Biochemist: Our target is the OTU domain-containing protein from the sponge Geodia barretti, possibly a single domain of it. The sequences are:
Target: MRTVLLQVQKHLLLVFQFPLCRCTVAGSACQELGLQYCTQTPVRPGGSTVPLTRPDMRSVRRVQGDGNCLFRALSYILTGSEDQHMGVRHAILDHMTNNAQYFLGHHLIGYGSIQSYIASTGMDQDRAWGTDIEMLSLAHLLQTAVFSYSQQHGQWQRYSPHDVDRQLMDDIYQRSMYLLHTGNYFNVVGSIRKN
Starting binder, an 88-residue minibinder: NKKLIKLLKKALKMLENEEDPDKILDVLEEAEEETEDNEELLIIAEEIMIDVGEIPTQVEKENPNEDRIEKARKDAIKKIKKLLKKAQ

Structure prediction before any mutation:
Amino acid sequence: MRTVLLQVQKHLLLVFQFPLCRCTVAGSACQELGLQYCTQTPVRPGGSTVPLTRPDMRSVRRVQGDGNCLFRALSYILTGSEDQHMGVRHAILDHMTNNAQYFLGHHLIGYGSIQSYIASTGMDQDRAWGTDIEMLSLAHLLQTAVFSYSQQHGQWQRYSPHDVDRQLMDDIYQRSMYLLHTGNYFNVVGSIRKN
Amino acid sequence: NKKLIKLLKKALKMLENEEDPDKILDVLEEAEEETEDNEELLIIAEEIMIDVGEIPTQVEKENPNEDRIEKARKDAIKKIKKLLKKAQ
């Protein structure tokens, strides 16, 4: 079981490093993560090397505004459909469980276990609101970054592994996921404004 | 503020007439540019564009949700009226 999960993580990272590879092998990557592939094209900001400017609000894809909106947004980015949001939620939590020493040492200081975090938050339940911890877990799982633009603060916030190799930062920007955070909601950003 | 008020009134009329949401978004994008120097106004303009963007998103689905489309239109209209009041 551990060996199979590790192979899925490695395969997924290869797929997400190359947007063209993602289009051609997206079905295989989704199957290995336990996600179903959809034909809809995931929305990403353009593969620009330009500094992160304000989101292009016309590019924003709205997801259903229930307590699953973070996971619906991430499901849309990863699979082209928001419908696999429970699979994404479970993959994120399974990753925390399988890497408990990392998460308890860096992001969940004060919890005795991942199970106590899940029990206290109900994070494994439908409609439990996702937090920055779940974004950090997905970023660690995929060895990439989640960028969330805070509308209230007018700033991009980066969620990435603590131990990310700085030499790979350019690859991270090409593979990253981009969200808009408005109040209690997350939505998908498709592009950023040209400078 | 004259240009912003004109653009918002145009977008409001287009929403009330249920015109093409892509054309409404064109007008709103121009209105957003007029709010860039005022954070409070900019946030509201951005929220309006997010609401209107729900409409083409739903229309492209196999089974569009008409209740979400109508809610998005009503929410956008409410926020445009709020933004007009603050722009005056």
How does the starting design sit?

Structural biologist: Mostly through helices 2 and 3. Acidic residues on binder helix 2 face target arginines: D22, D26 and E29 pair with R58, E32 and E36 with R193. On helix 3, E46 pairs with R54, D51 pairs with R62, and I50 nestles among M57, V60, R62 and L180. Both the structures and the changes in binding are computed, not measured.

Biochemist: If you tried E46→Q, E54→R and R68→K together in the binder, what outcome for binding would you anticipate?

Structural biologist: A predicted decline. E46, on helix 3, has a salt bridge with target R54, a hydrogen bond to Q151 and contact with M57; glutamine keeps only M57. At 54, arginine still touches target R62, but now positive meets positive. On helix 4, R68 sits lightly near V63 and Q64, and lysine loses even that. The pose shifts too. Lost charge pairing is a likely reason, though the three substitutions can't be separated.

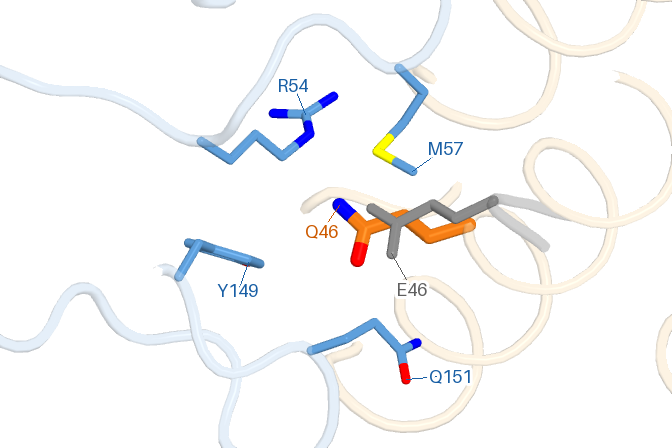
Binder E46→Q, with the old side chain gray, the new one orange, and target residues R54, M57, Y149 and Q151 blue. Throughout, dashed lines are the polar contacts of just the one model drawn; the text counts only contacts that most of the models share.

Biochemist: The template is unchanged, then. True or false: relative to it, D26→K with E54→K would favor binding to the target.

Structural biologist: False; the variant is predicted to disfavor binding, by a large margin. In the template, D26 on helix 2 has a salt bridge with target R58, and E54 lies against R62. The variant has no dependable modelled pose, so its new contacts can't be read. Lysines facing arginines probably repel them.

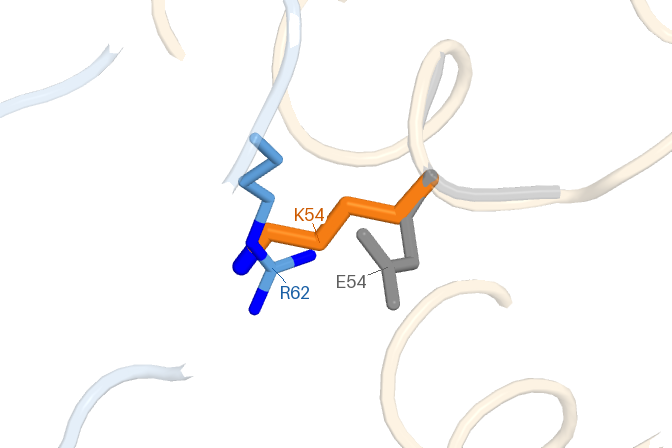
Binder E54→K near target R62, with the variant laid onto the earlier design's pose.

Biochemist: Same template. Comment on whether E47→D, D51→Y and E54→R, all on helix 3, favor or disfavor binding.

Structural biologist: Together they disfavor it strongly, by prediction. E47 only grazes target Q151, but D51 has a salt bridge with R62, and E54 rests on that same arginine. The model again gives no reliable placement. Tyrosine has no negative charge to offer R62 and arginine brings a positive one, which may explain much of the loss.

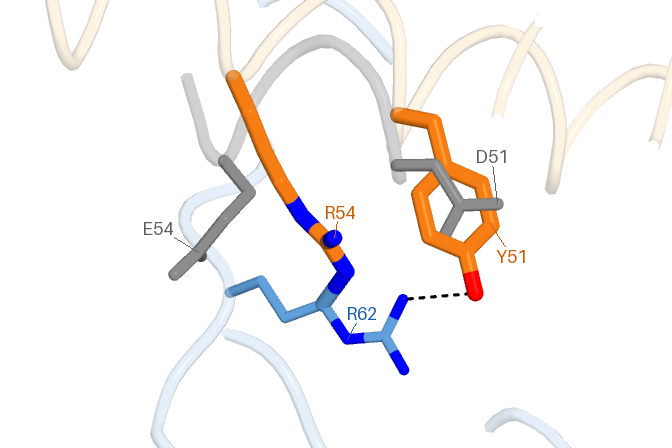
Binder substitutions E54→R and D51→Y beside target R62.

Biochemist: If you tried L42→F and E46→D in the original template, what outcome would you anticipate?

Structural biologist: A decline, according to the prediction. L42 sits lightly by target R54; phenylalanine makes only slight contact with R54 and Q151. Aspartate at 46 keeps M57 and the hydrogen bond to Q151 but loses the salt bridge with R54, perhaps because it is shorter. The pose shifts, and I50 loses M57 while M49 loses R58.

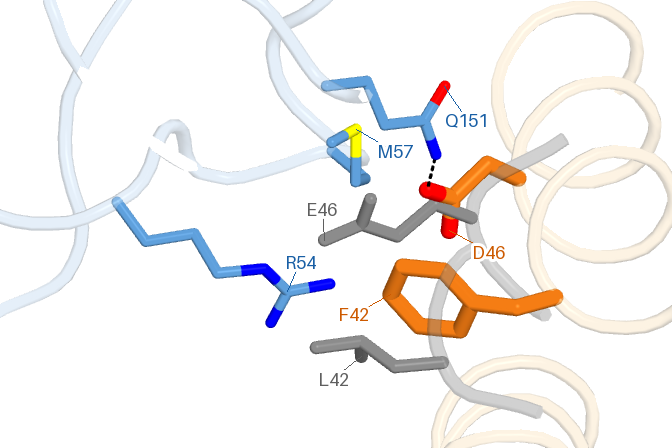
Binder E46→D and L42→F, with target R54, M57 and Q151.

Biochemist: True or false: relative to the same template, L42→W with E46→Y would favor binding.

Structural biologist: False; a large loss of binding is predicted. L42 has little contact to lose, whereas E46 has its salt bridge with R54, its hydrogen bond to Q151 and its contact with M57. No trustworthy pose shows what replaces them. Two bulky aromatic rings may crowd this surface, and the charge for R54 is gone.

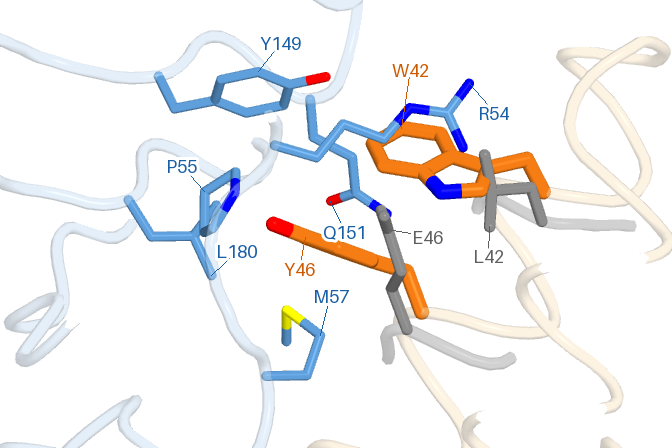
Binder E46→Y and L42→W, with target R54, P55, M57, Y149, Q151 and L180.

Biochemist: Still the starting template. Do D22→K, E36→D and E46→V favor or disfavor binding?

Structural biologist: They disfavor it, with a large predicted drop. On helix 2, D22 pairs with target R58 through both its charge and its backbone, and E36 has a salt bridge with R193. E46 serves R54, M57 and Q151. The variant's pose is too uncertain to read. Lysine at 22 reverses a useful charge and valine at 46 removes one, so either could contribute.

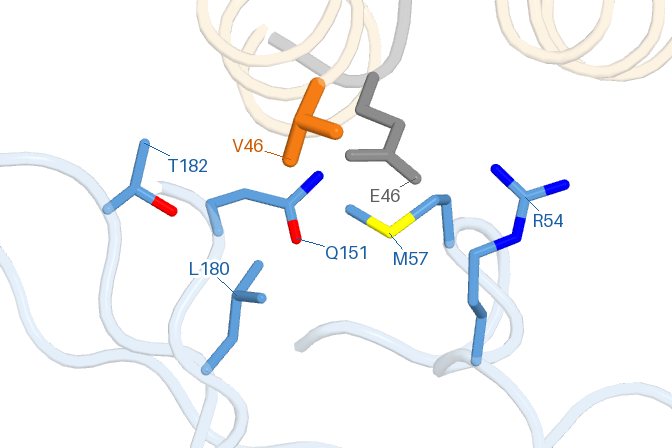
Binder E46→V, with target R54, M57, Q151, L180 and T182.

Biochemist: What would you anticipate from D51→E and E54→R in that template?

Structural biologist: A decline, and a large one by prediction. D51 has a salt bridge with target R62, and E54 packs against the same residue. Glutamate keeps the charge at 51 but is longer; arginine reverses it at 54. That reversal is a plausible cause, but the variant doesn't isolate it, and its modelled pose is unreliable.

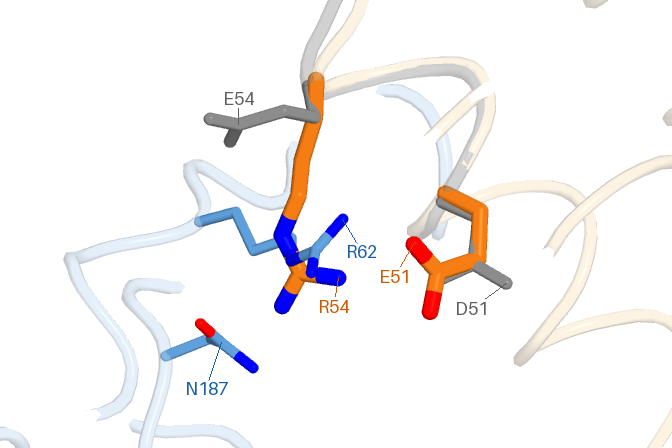
Binder E54→R and D51→E near target R62 and N187, with the variant laid onto the earlier design's pose.

Biochemist: Now a single substitution in the same template. True or false: L42→E would favor binding.

Structural biologist: False; binding is predicted to be essentially unaffected. Leucine barely meets target R54, while glutamate forms a salt bridge with it. Elsewhere, E36 loses its salt bridge with R193, and E29 no longer sits near the like-charged D56. The new charge pair may simply be offset by the lost one.

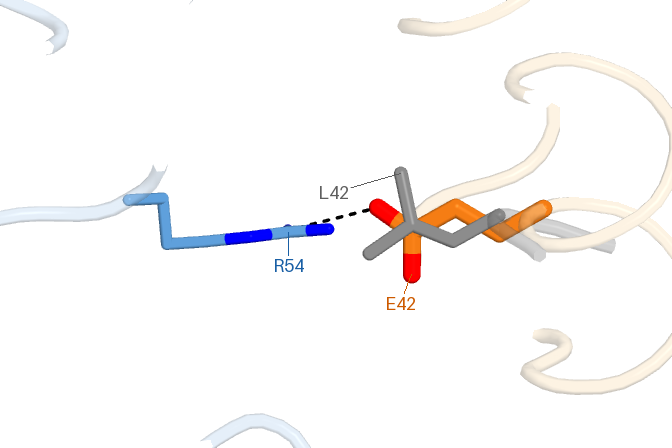
Binder L42→E beside target R54.

Biochemist: The template stays as it was. Does K61→A, in the loop between helices 3 and 4, favor or disfavor binding?

Structural biologist: Neither, by prediction. K61 has only a faint contact with target E82, and alanine has no steady contact at all. There was probably little to lose.

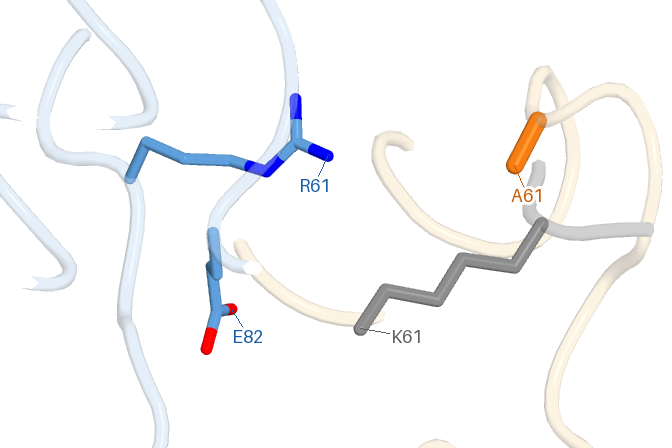
Binder K61→A, with target R61 and E82.

Biochemist: And if you tried D26→Q, M49→S and R68→Q in that template?

Structural biologist: I'd anticipate a large decline from the predictions. D26 pairs with target R58, M49 on helix 3 lies against M57 and R58, and R68 only brushes V63 and Q64. With no dependable pose, the replacements can't be judged one by one. Losing a charge at 26 and a greasy side chain at 49 may both matter.

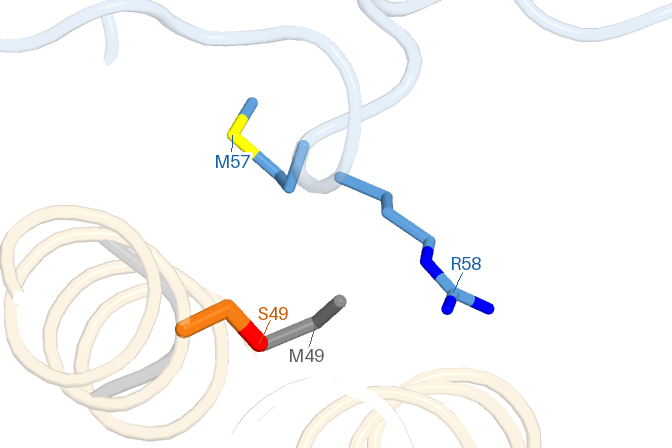
Binder M49→S near target M57 and R58, with the variant laid onto the earlier design's pose.

Biochemist: True or false: relative to the unchanged template, T35→S with T57→H would favor binding.

Structural biologist: True, with a large predicted gain. Position 35, on helix 2, has no steady target contact before or after. T57, at the far end of helix 3, lies against target R61; histidine keeps that contact and adds a hydrogen bond. Yet the pose shifts, and M49, I50 and E54 each lose a contact. The extra polar contact may help, but it doesn't account for so large a gain.

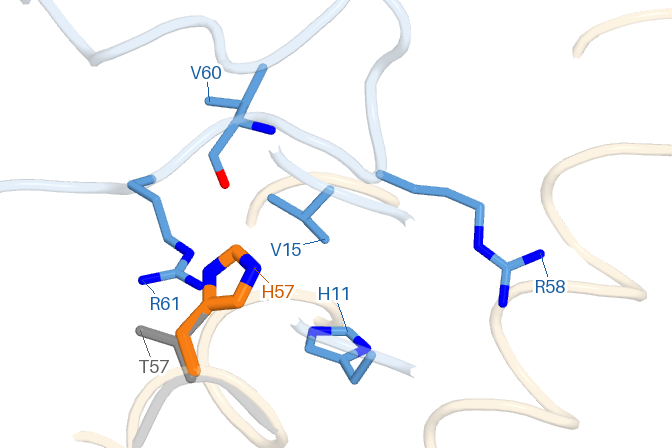
Binder T57→H, with target H11, V15, R58, V60 and R61, and the old binder laid onto the new pose.

Biochemist: So S35 and H57 join the template. In that background, do E36→D, E46→Q and I50→D favor or disfavor binding?

Structural biologist: They disfavor it, by a large predicted margin, even though new charge pairs appear. E36 has no steady contact in this template, and aspartate there pairs with target R54. Glutamine at 46 keeps M57 and Q151. I50 touches M57, V60 and R62; aspartate gains a salt bridge with R62 but gives up M57 and V60. D51 also loses R62. A charge probably suits that greasy spot poorly.

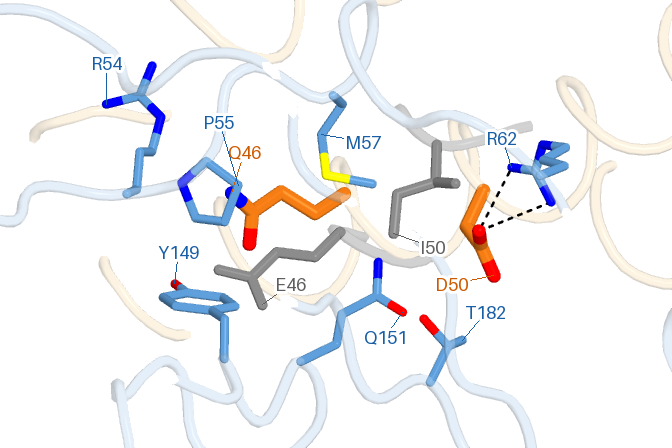
Binder I50→D and E46→Q, with target R54, P55, M57, R62, Y149, Q151 and T182.

Biochemist: Keeping S35 and H57, what would you anticipate from E39→N, E47→Q and K61→E?

Structural biologist: An improvement, by prediction. Position 39 just grazes target Q152 either way. E47 barely reaches R62 and Q151, whereas glutamine hydrogen-bonds to Q151. K61 has no steady contact here, whereas glutamate forms a salt bridge with R61. E54 also regains R62, now with a salt bridge. Better charge matching is a reasonable explanation, shared among the three.

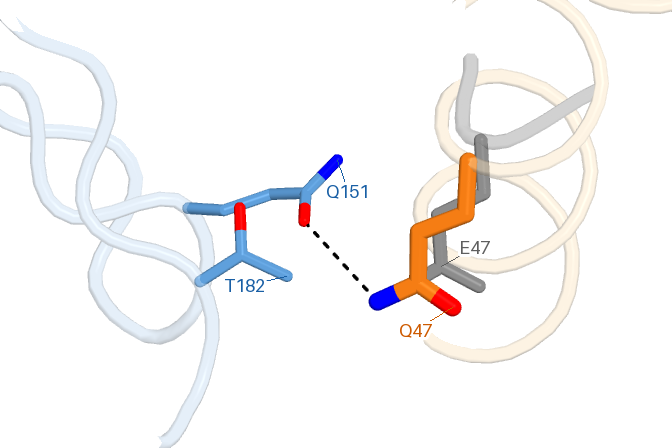
Binder E47→Q, with target Q151 and T182.

Biochemist: N39, Q47 and E61 are carried forward too. True or false: E54→I alone would favor binding.

Structural biologist: False; it is predicted to disfavor binding strongly. E54 both lies against target R62 and has a salt bridge with it. Isoleucine keeps the contact but not the charge, and D75 on helix 4 loses its own salt bridge with R62. E29 gains one with R193, evidently without compensating. Here the loss belongs to position 54 alone, and the missing charge is the likely reason.

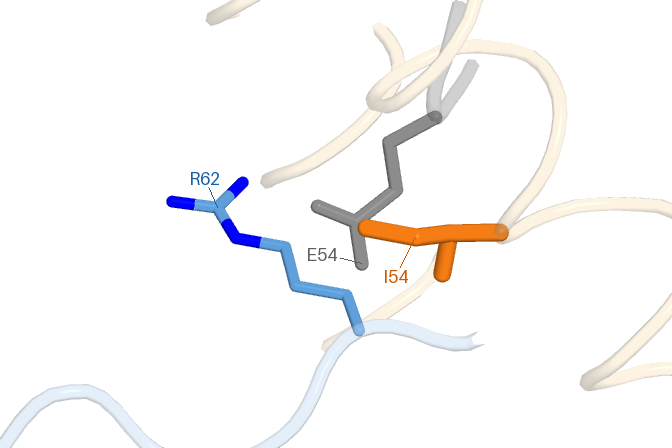
Binder E54→I beside target R62.

Biochemist: E54 stays. Does P56→K, also on helix 3, favor or disfavor binding?

Structural biologist: It favors binding, by prediction. Neither proline nor lysine has a steady target contact. I50 gains contact with N187, while E54 keeps touching R62 but loses the salt bridge. These contacts don't clearly explain the gain; lysine may simply suit a helix better than proline.

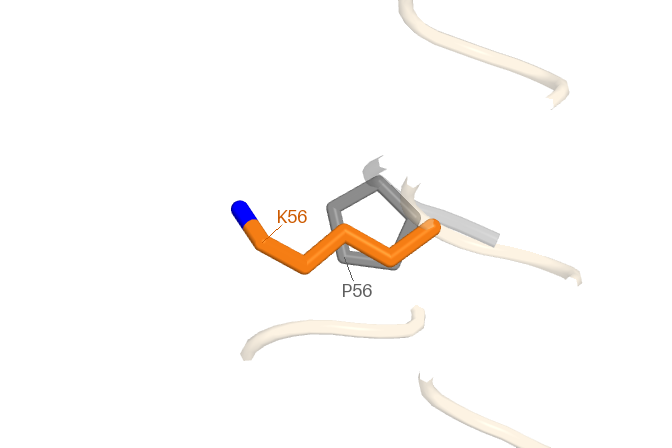
Binder P56→K, with no target residue close enough to be drawn.

Biochemist: With K56 added to the template, what would you anticipate from E46→L, Q47→S and D51→Q?

Structural biologist: A large predicted decline. Leucine at 46 still touches target M57 and Q151 but loses the hydrogen bond to Q151. Serine at 47 barely reaches Q151, where glutamine hydrogen-bonds. At 51, glutamine swaps a salt bridge with R62 for a hydrogen bond. I50 also loses V60 and N187. Weaker polar and charged pairing is the likely theme.

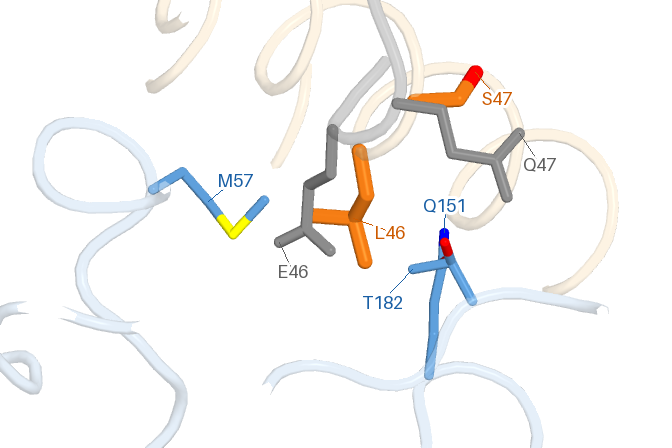
Binder E46→L and Q47→S, with target M57, Q151 and T182.

Biochemist: Same template, K56 included. True or false: I43→L, E46→Q and R68→L would favor binding.

Structural biologist: False; a decline is predicted. Leucine at 43 still lies against target Q151 but loses the backbone hydrogen bond. Glutamine at 46 keeps its contacts with M57 and Q151. R68 has a salt bridge with E82 in this template, and leucine has nothing steady there. That lost charge pair may contribute, as may the loss of Q47's hydrogen bond to Q151.

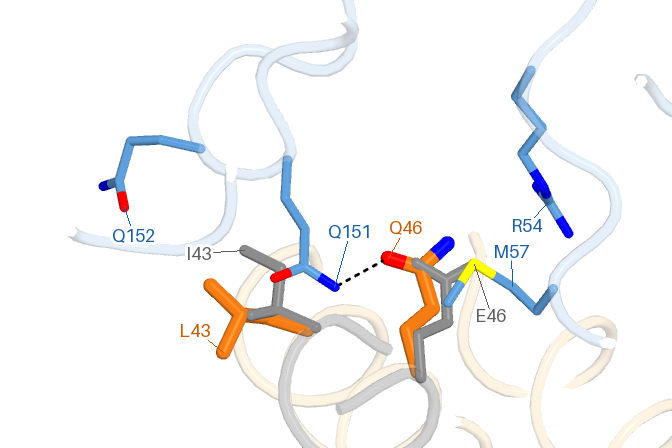
Binder E46→Q and I43→L, with target R54, M57, Q151 and Q152.

Biochemist: Which design stands as the best, and what does this target want?

Structural biologist: The template carrying T35→S, E39→N, E47→Q, P56→K, T57→H and K61→E, predicted to bind far better than the start.
Final binder: NKKLIKLLKKALKMLENEEDPDKILDVLEEAEEESEDNNELLIIAEQIMIDVGEIKHQVEEENPNEDRIEKARKDAIKKIKKLLKKAQ

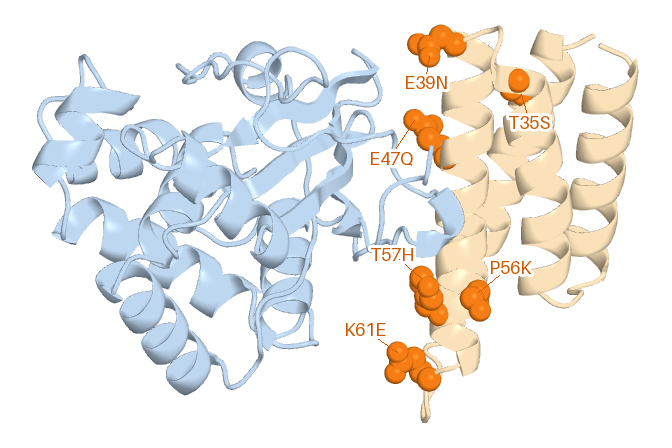
The whole final complex, with the target pale blue, the binder pale orange, and side chains that differ from the start shown as orange spheres.

Biochemist: And the general lessons?

Structural biologist: The predictions favor an acidic binder face against a target surface rich in arginine. On helix 2, D22, D26, E29, E32 and E36 answer R58 and R193. On helix 3, D51 and E54 answer R62. Position 54 is the clearest case: isoleucine fails alone, and lysine or arginine appears only in losing groups. At 51, even glutamate sits in a losing group.

Between those charges, keep greasy side chains at 49 and 50, facing M57 and V60; serine at 49 and aspartate at 50 each came with large losses, though never alone. Keep glutamate at 46, since every replacement came in a losing group, and glutamine at 47 for Q151. Toward the edge, histidine at 57 and glutamate at 61 suit R61, while arginine at 68 can pair with E82. Position 42 is more forgiving, at least of glutamate.

Above all, avoid placing positive charge against the target's arginines, or a charge in the greasy patch. Whether any of these designs really binds is still unknown.